Substitutions in a nanobody against a VRR-NUC domain-containing protein

The target is a VRR-NUC domain-containing protein from Mycobacteriales.

Target sequence: MDFAMRYDRWYRPWATLFGLGPKWTTIRVVDDILDVKHGWAFCIDVPLKDIKSARLICERPFALGVHPMGDAWLVNGSRHGIVELKFARPVTSKTAKLWAGTWAEVRCLYISLTEPDGFIGALKSRI

Starting nanobody, numbered sequentially along the chain: EVQLVESGGGLVQPGGSLRLSCAASGFTVSRYWMGWFRQAPGQEREFVAWISSKSGATFYSDSAKGRFTISRDNAKNTVYLQMNSLKPEDTGVYFCAKDNHGPNRNEDEMSWGQGTQVTVSS

A model of the two together, with the target as the first chain:
Amino acid sequence: MDFAMRYDRWYRPWATLFGLGPKWTTIRVVDDILDVKHGWAFCIDVPLKDIKSARLICERPFALGVHPMGDAWLVNGSRHGIVELKFARPVTSKTAKLWAGTWAEVRCLYISLTEPDGFIGALKSRI
Amino acid sequence: EVQLVESGGGLVQPGGSLRLSCAASGFTVSRYWMGWFRQAPGQEREFVAWISSKSGATFYSDSAKGRFTISRDNAKNTVYLQMNSLKPEDTGVYFCAKDNHGPNRNEDEMSWGQGTQVTVSS
């Protein structure tokens, strides 16, 4: 089951130019695994059982792209449609190594989605 | 204080219908994900249906799809579950739930009602 990252209209052409556009971004639930890949910059696989909560937040981050904030990560193309995912245990990102030179532990993930309620509903219906 | 009061349960024959109601107080139902869960004796509580905050998108378990309909009436602050084509395996206690967005790091939190008994037997 595939979901689309939300992109602000000003950012989508630039994201596409740098290989972070919709064509290279997947947000997918298959075999009880949430797979989030954002181009070359971020890749994580999360067992659905390890997701403690998912909610649409009202806060609008100022940053776009891939941004660590301690053990929380912002992976977004838009300031809107932000879903907060909290994990029961830290999950190692597969490509955060390229950004930090070490594996990143992710406890909280913020992603922008075109259909946040559809994504949250899919998770709540399987959990 | 948040309160959820279920009603509408009862005894019904296979193929029959029931409409469950969840009267909510202390909060506005349209601002939260609201759902129905059920529990048969000796079993874990099982997801039945969700209705999303704001937009009112609906989601169903495989066993409920095509037979059950979740809805809400914002003026009455009430959530409903229309259950049609009932089967003996639908027997159990049905709980209304409010999703509190799991604010604790180690727990998912939901507010629950007391439950209403639904029995499907000939």
């Amino acid at each position: 089951m595939d979901f689309a990252m939300r992109y602000d209209r000003w950012y989508r052409p630039w994201a596409t130019l740098f290989g972070l556009g919709p064509k290279w971004t997947t947000i997918r639930v298959v075999d009880d695994i949430l797979d989030v890949k954002h181009g070359w910059a971020f890749c994580i696989d999360v067992p659905l059982k390890d997701i403690k909560s998912a909610r649409l937040i009202c806060e609008r981050p100022f940053a776009l792209g891939v941004h660590p904030m301690g053990d929380a990560w912002l992976v977004n193309g838009s300031r809107h449609g932000i879903v907060e995912l909290k994990f029961a245990r830290p999950v190692t990102s597969k490509t955060a190594k390229l950004w930090a030179g070490t594996w990143a532990e992710v406890r909280c993930l913020y992603i922008s989605l075109t259909e946040p309620d559809g994504f949250i509903g899919a998770l709540k219906s399987r959990i | 204080e948040v309160q959820l009061v279920e009603s509408g349960g009862g005894l019904v024959q296979p193929g029959g219908s029931l409409r469950l109601s969840c009267a909510a107080s202390g909060f506005t139902v349209s601002r939260y994900w609201m759902g129905w869960f059920r529990q048969a004796p000796g079993q874990e509580r099982e997801f039945v249906a969700w209705i999303s905050s704001k937009s009112g998108a609906t989601f169903y378990s495989d066993s409920a799809k095509g037979r059950f309909t979740i809805s809400r009436d914002n003026a009455k602050n009430t959530v409903y579950l229309q259950m049609n084509s009932l089967k003996p395996e639908d027997t159990g206690v049905y709980f209304c739930a409010k999703d509190n967005h799991g604010p604790n790091r180690n727990e998912d939190e939901m507010s629950w009602g007391q439950g209403t008994q639904v029995t499907v037997s000939s």

Nothing here is measured: structures are predicted, and each effect is judged by the model's interface score.

The first mutant makes two substitutions in CDR3, His101→Leu and Gly102→Tyr. His101 rests against target Arg55, while Gly102 has no steady partner. Predicted affinity falls, so the starting design remains the incumbent, the best so far. The model cannot place this mutant reliably, and neither substitution can be blamed alone.

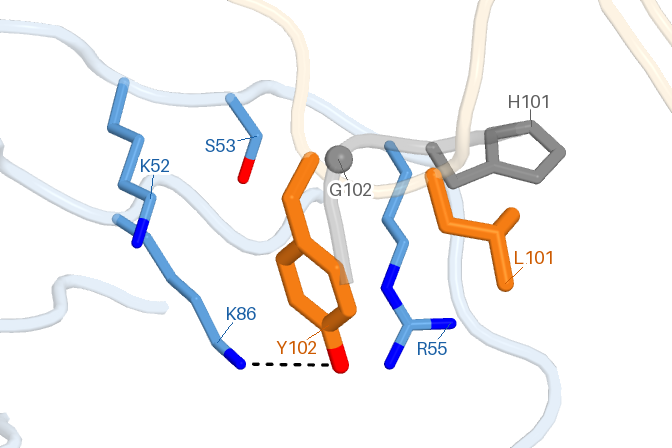
His101→Leu and Gly102→Tyr, with old side chains gray, new ones orange, and target Lys52, Ser53, Arg55 and Lys86 blue. Throughout, dashed lines are the polar contacts of just the one model drawn; the discussion ignores those that don't recur across predictions.

Next, Trp33→Phe in CDR1 comes with Pro103→Asp in CDR3. Trp33 lies against Asp117, Ile120, Gly121 and Lys124 on a target helix, and Pro103 grazes target Lys86. The calculation strongly disfavors the pair and yields no dependable pose. A smaller ring may cover the helix poorly, though the aspartate could also contribute.

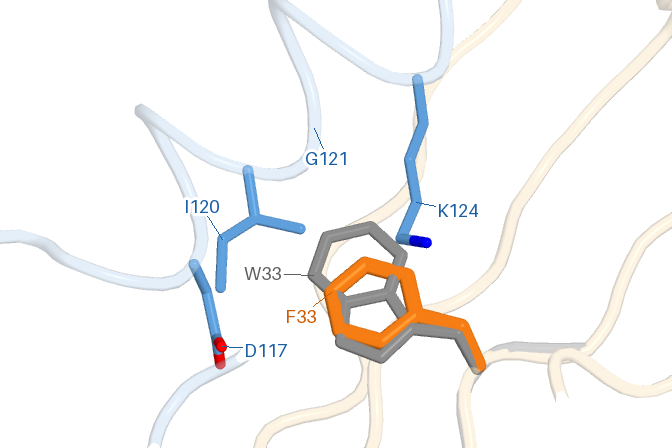
Trp33→Phe, laid onto the incumbent's pose, with target Asp117, Ile120, Gly121 and Lys124.

Phe59→Tyr adds a hydroxyl to a CDR2 ring that sits on target Gly118 and Gly121. Predicted affinity falls sharply, and the binding geometry becomes uncertain. Glycines let a ring approach the helix backbone closely, perhaps leaving no room for a polar group that needs water or a partner.

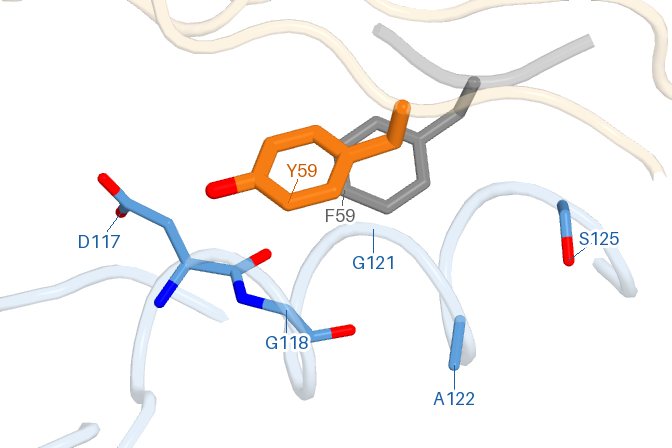
Phe59→Tyr with target Asp117, Gly118, Gly121, Ala122 and Ser125.

Trp33→Glu replaces the indole covering the target helix with an acid. The mutant is far inferior by the score and has no reliable placement. It probably forfeits a broad packing surface while bringing negative charge near target Asp117.

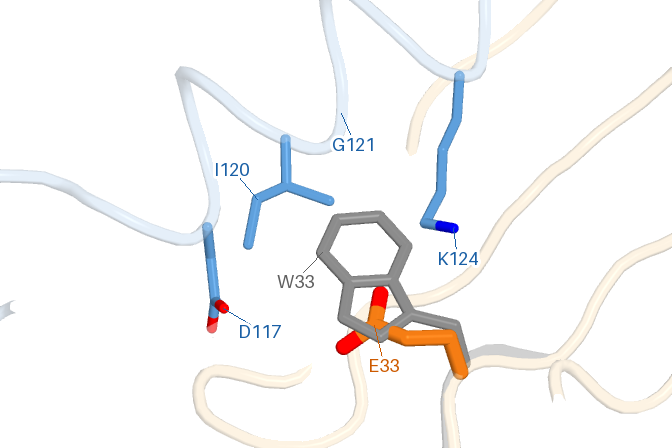
Trp33→Glu, laid onto the incumbent's pose, with target Asp117, Ile120, Gly121 and Lys124.

His101→Ser shrinks the CDR3 residue that leans on target Arg55. Predicted affinity is essentially unchanged, and the incumbent stays. Serine touches the same arginine, suggesting that the histidine ring adds little.

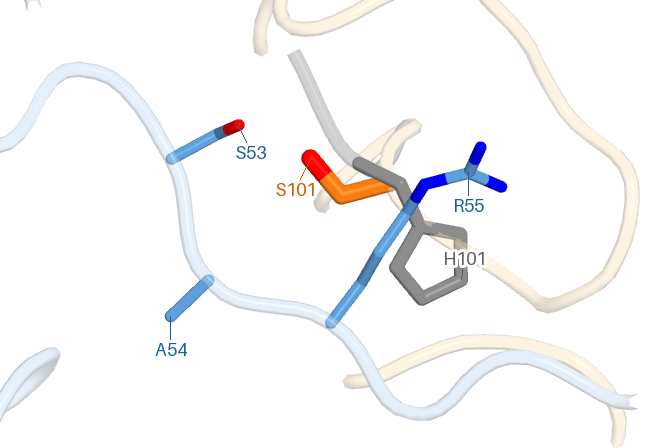
His101→Ser with target Ser53, Ala54 and Arg55.

Pro103→Tyr and Asn104→Thr alter neighbors in CDR3. The proline only brushes target Lys86, and the asparagine has no lasting contact. The modelled interface improves, and both substitutions pass into the incumbent.

The nanobody shifts its pose. Tyr103 nestles among target Ile51, Ser53, Ala54, Leu123, Lys124 and Ile127, and forms a backbone-to-backbone hydrogen bond with Ala54. Thr104 just reaches target Lys52. Elsewhere, binder Arg105 now meets target Lys49, while binder Trp50 loses its hydrogen bond to the backbone of target Lys124. A large ring bridging the target's strand and helix is a plausible reason for the gain, although this mutant does not separate the two substitutions.

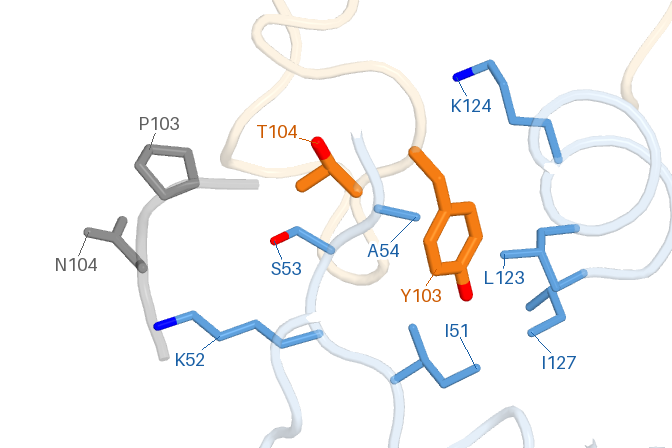
Pro103→Tyr and Asn104→Thr, the old binder laid onto the new pose, with target Ile51 through Ala54, Leu123, Lys124 and Ile127.

His101→Asp puts an acid where the histidine now only skims target Arg55. Predicted affinity rises, and Asp101 is carried forward. It makes no steady target contact, so contacts do not explain the gain. Longer-range attraction to the basic residues of this site is one possibility.

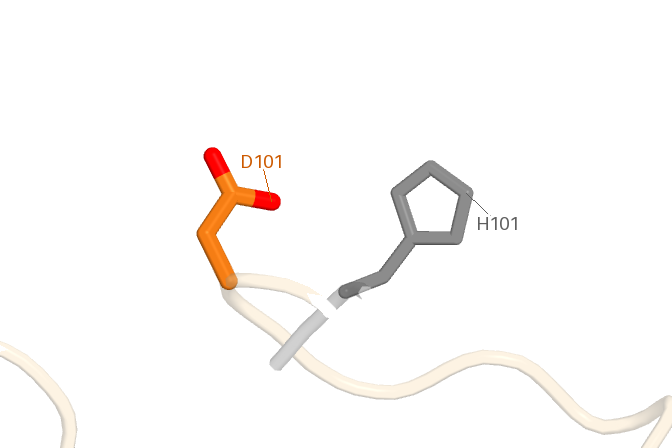
His101→Asp, the old binder laid onto the new pose, with no target residue close enough to draw.

Another mutant combines Trp50→Gln, Asp99→Glu and Arg105→Asp. In the incumbent, Trp50 of CDR2 presses on target Lys124 and again hydrogen-bonds to its backbone, while Asp99 of CDR3 forms a salt bridge with that lysine. Arg105 lies along target Lys49 and Lys52, hydrogen-bonding to the backbone of each. The modelled interface deteriorates badly, leaving no trustworthy pose. Disturbing two partners of Lys124 at once may be responsible, as may the charge reversal.

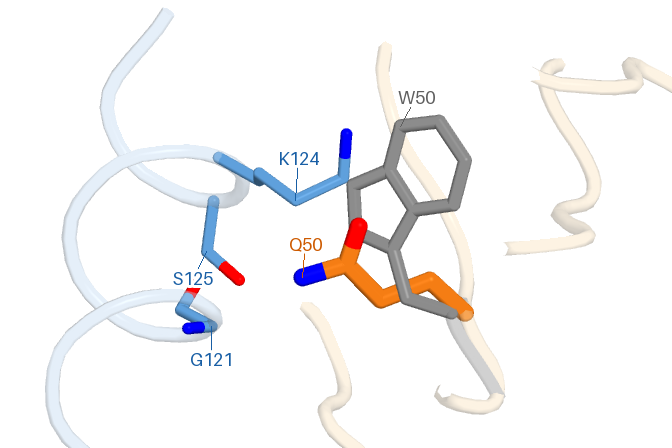
Trp50→Gln, laid onto the incumbent's pose, with target Gly121, Lys124 and Ser125.

Ala57→Gly, Gly102→Ala and Tyr103→Thr come together. Ala57 in CDR2 grazes target Asp117, the Gly102 backbone hydrogen-bonds to target Lys124, and Tyr103 spans strand and helix. The combination is expected to hurt. Gly57 has no steady contact, Ala102 meets target Arg55, and Thr103 only brushes target Lys52, Ser53 and Lys124. Binder Arg105 also lets go of target Lys52. Threonine seems too short to replace the ring, though its share of the loss is unknown.

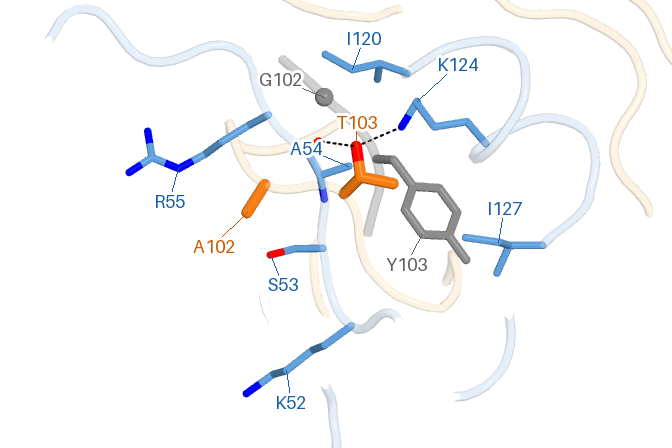
Tyr103→Thr and Gly102→Ala with target Lys52 through Arg55, Ile120, Lys124 and Ile127.

Trp33→Ser, Gly102→Thr and Tyr103→Lys change the ring on the target helix, the glycine bonded to target Lys124 and the ring between strand and helix. Predicted affinity falls steeply, and the model settles on no clear arrangement. Losing two aromatic surfaces likely removes much of the packing.

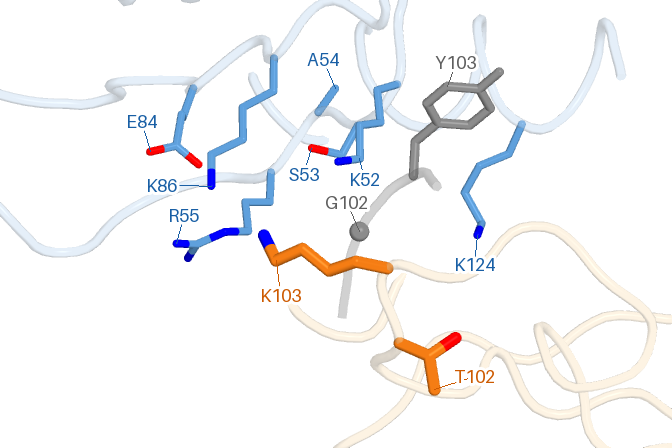
Tyr103→Lys and Gly102→Thr, laid onto the incumbent's pose, with target Lys52 through Arg55, Glu84, Lys86 and Lys124.

Ser52→Arg is then paired with Tyr103→Lys. Ser52 in CDR2 touches and hydrogen-bonds to target Asp117, while Tyr103 has several nonpolar target neighbors, including Ile51 and Leu123. This mutant is heavily disfavored by the calculation and cannot be positioned with confidence. Arginine may be too bulky despite its complementary charge, and lysine may sit poorly among nonpolar groups beside target Lys124.

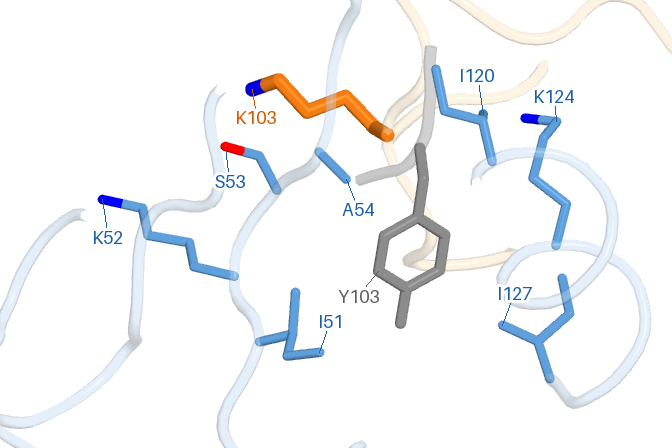
Tyr103→Lys, laid onto the incumbent's pose, with target Ile51 through Ala54, Ile120, Lys124 and Ile127.

Tyr103→Asn changes only the residue bridging the target's strand and helix. The result is inferior by the score. Asn103 makes just glancing contact with target Lys52, Ser53 and Lys124. The loop's hydrogen bonds rearrange: Gly102 trades target Lys124 for the backbone of target Ala54, Thr104 bonds to the backbone of target Ile51, and Arg105 loses its backbone bond to target Lys52. This isolates the tyrosine's value and suggests that the new polar contacts cannot replace its packing.

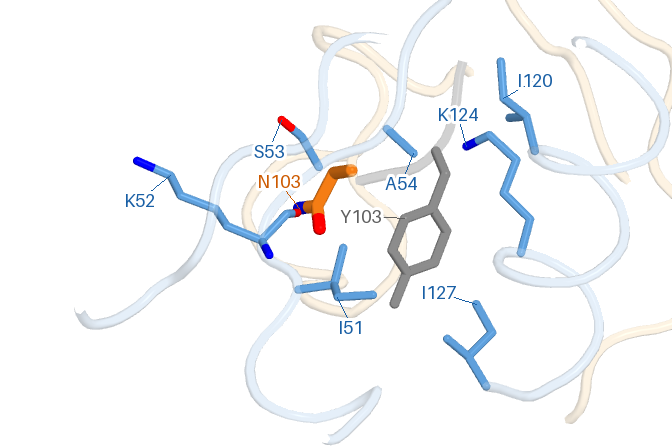
Tyr103→Asn with target Ile51 through Ala54, Ile120, Lys124 and Ile127.

Phe59→Tyr, Gly102→Asn and Tyr103→Ser follow. Phe59 rests on target Asp117, Gly118 and Gly121, Gly102 bonds to target Lys124, and Tyr103 fills the space between strand and helix. Together they are expected to hurt greatly, and no convincing pose emerges. Phe59→Tyr caused a large predicted loss by itself earlier, so it could suffice here.

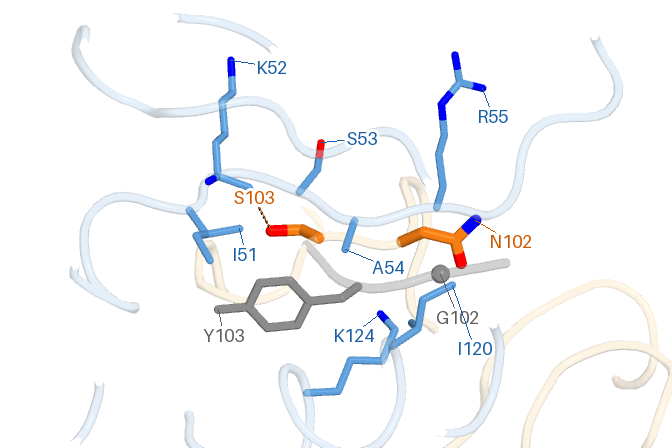
Tyr103→Ser and Gly102→Asn with target Ile51 through Arg55, Ile120 and Lys124.

Ser52→Asp and Asn100→Ile replace a hydrogen-bond partner of target Asp117 and a CDR3 residue with no steady contact. The modelled interface deteriorates severely. Ile100 also stays clear of the target, but Asp52 sits against Asp117, and binder Trp33 loses its contact with that target residue. Repulsion between the two carboxylates is the likeliest cause.

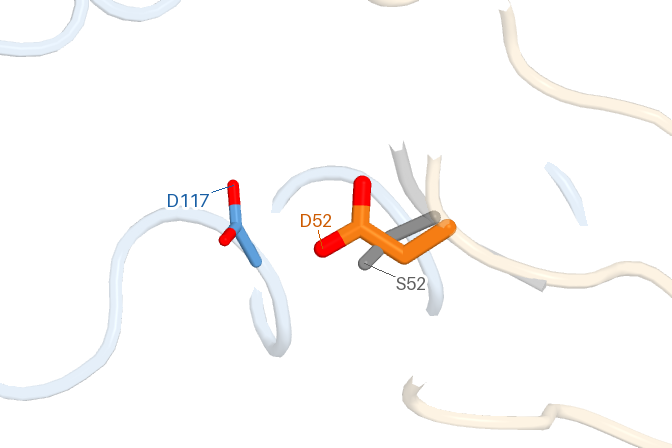
Ser52→Asp with target Asp117.

Ser55→Tyr, Asn100→Val and Arg105→Leu span CDR2 and CDR3. Ser55 hydrogen-bonds to target Asp117, Asn100 has no target partner, and Arg105 runs along target Lys49 and Lys52. The calculation favors this mutant, which becomes the incumbent with all three substitutions.

Tyr55 only grazes Asp117, and Val100 makes no steady contact. Leu105 gives up the hydrogen bond to Lys49 but lies against target Lys49, Ile51 and Lys52, keeping the backbone bond to Lys52. Leucine may suit the isoleucine and the lysines' hydrocarbon stems while removing a like charge, but no substitution here is tested alone.

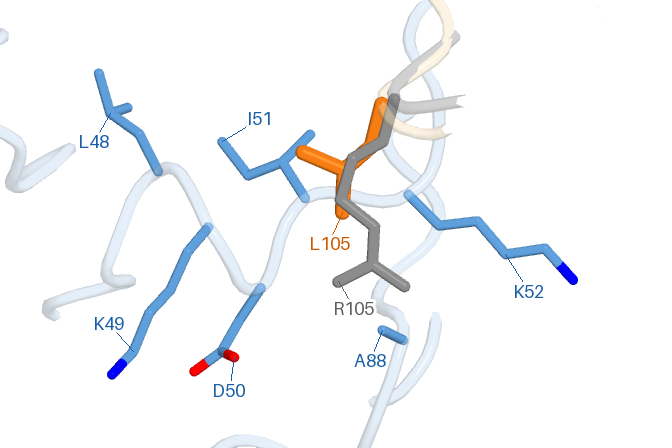
Arg105→Leu with target Leu48 through Lys52 and Ala88.

Asp99→Trp exchanges the CDR3 acid that pairs with target Lys124 for an indole. Predicted affinity falls a long way, with no reliable pose to inspect. Tryptophan cannot form the salt bridge, and its bulk may also crowd the site.

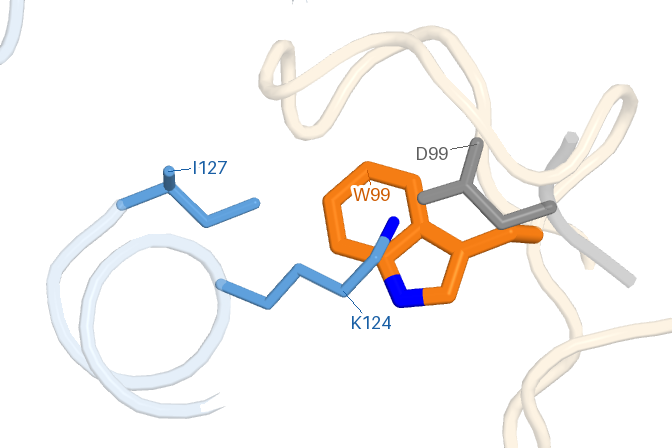
Asp99→Trp with target Lys124 and Ile127.

The best design overall carries Ser55→Tyr, Asn100→Val, His101→Asp, Pro103→Tyr, Asn104→Thr and Arg105→Leu. It is far superior to the start by the score, although its interface is predicted with only moderate confidence.

Its sequence: EVQLVESGGGLVQPGGSLRLSCAASGFTVSRYWMGWFRQAPGQEREFVAWISSKYGATFYSDSAKGRFTISRDNAKNTVYLQMNSLKPEDTGVYFCAKDVDGYTLNEDEMSWGQGTQVTVSS

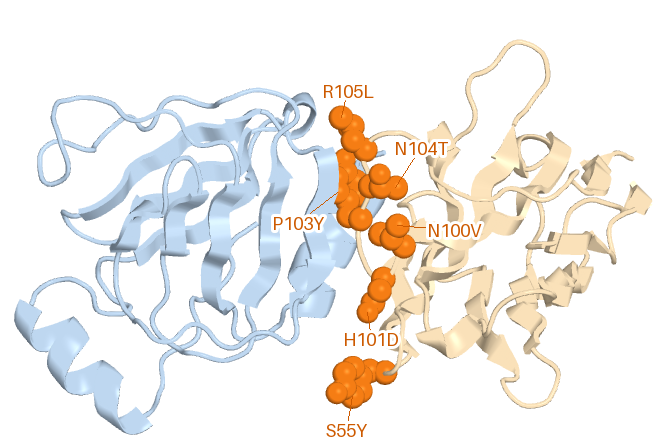
The whole final complex, target pale blue and binder pale orange, with side chains that differ from the start as orange spheres.

Against this target, the predictions favor aromatic cover of the helix running from Asp117 to Ser125. Binder Trp33 and Phe59 lie over its glycine-containing face, with Trp50 on target Lys124 and framework Phe47, which is never varied, on target Ser125. The helix's charged residues are best met by matching partners: a small, neutral hydrogen-bond donor at binder position 52 for target Asp117, and binder Asp99 and the Gly102 backbone for target Lys124.

In CDR3, the predictions favor a large aromatic residue at 103 between strand and helix, in a loop whose backbone pairs with target Ala54 and Lys52. Leucine at 105 is supported only as part of a group, aspartate at 101 is favored without a steady contact, and Glu107 rests on target Ile127. The calculations argue against an acid at binder position 33 or, probably, 52, a hydroxyl on the ring at 59, a bulky neutral residue at 99, and a small polar one at 103.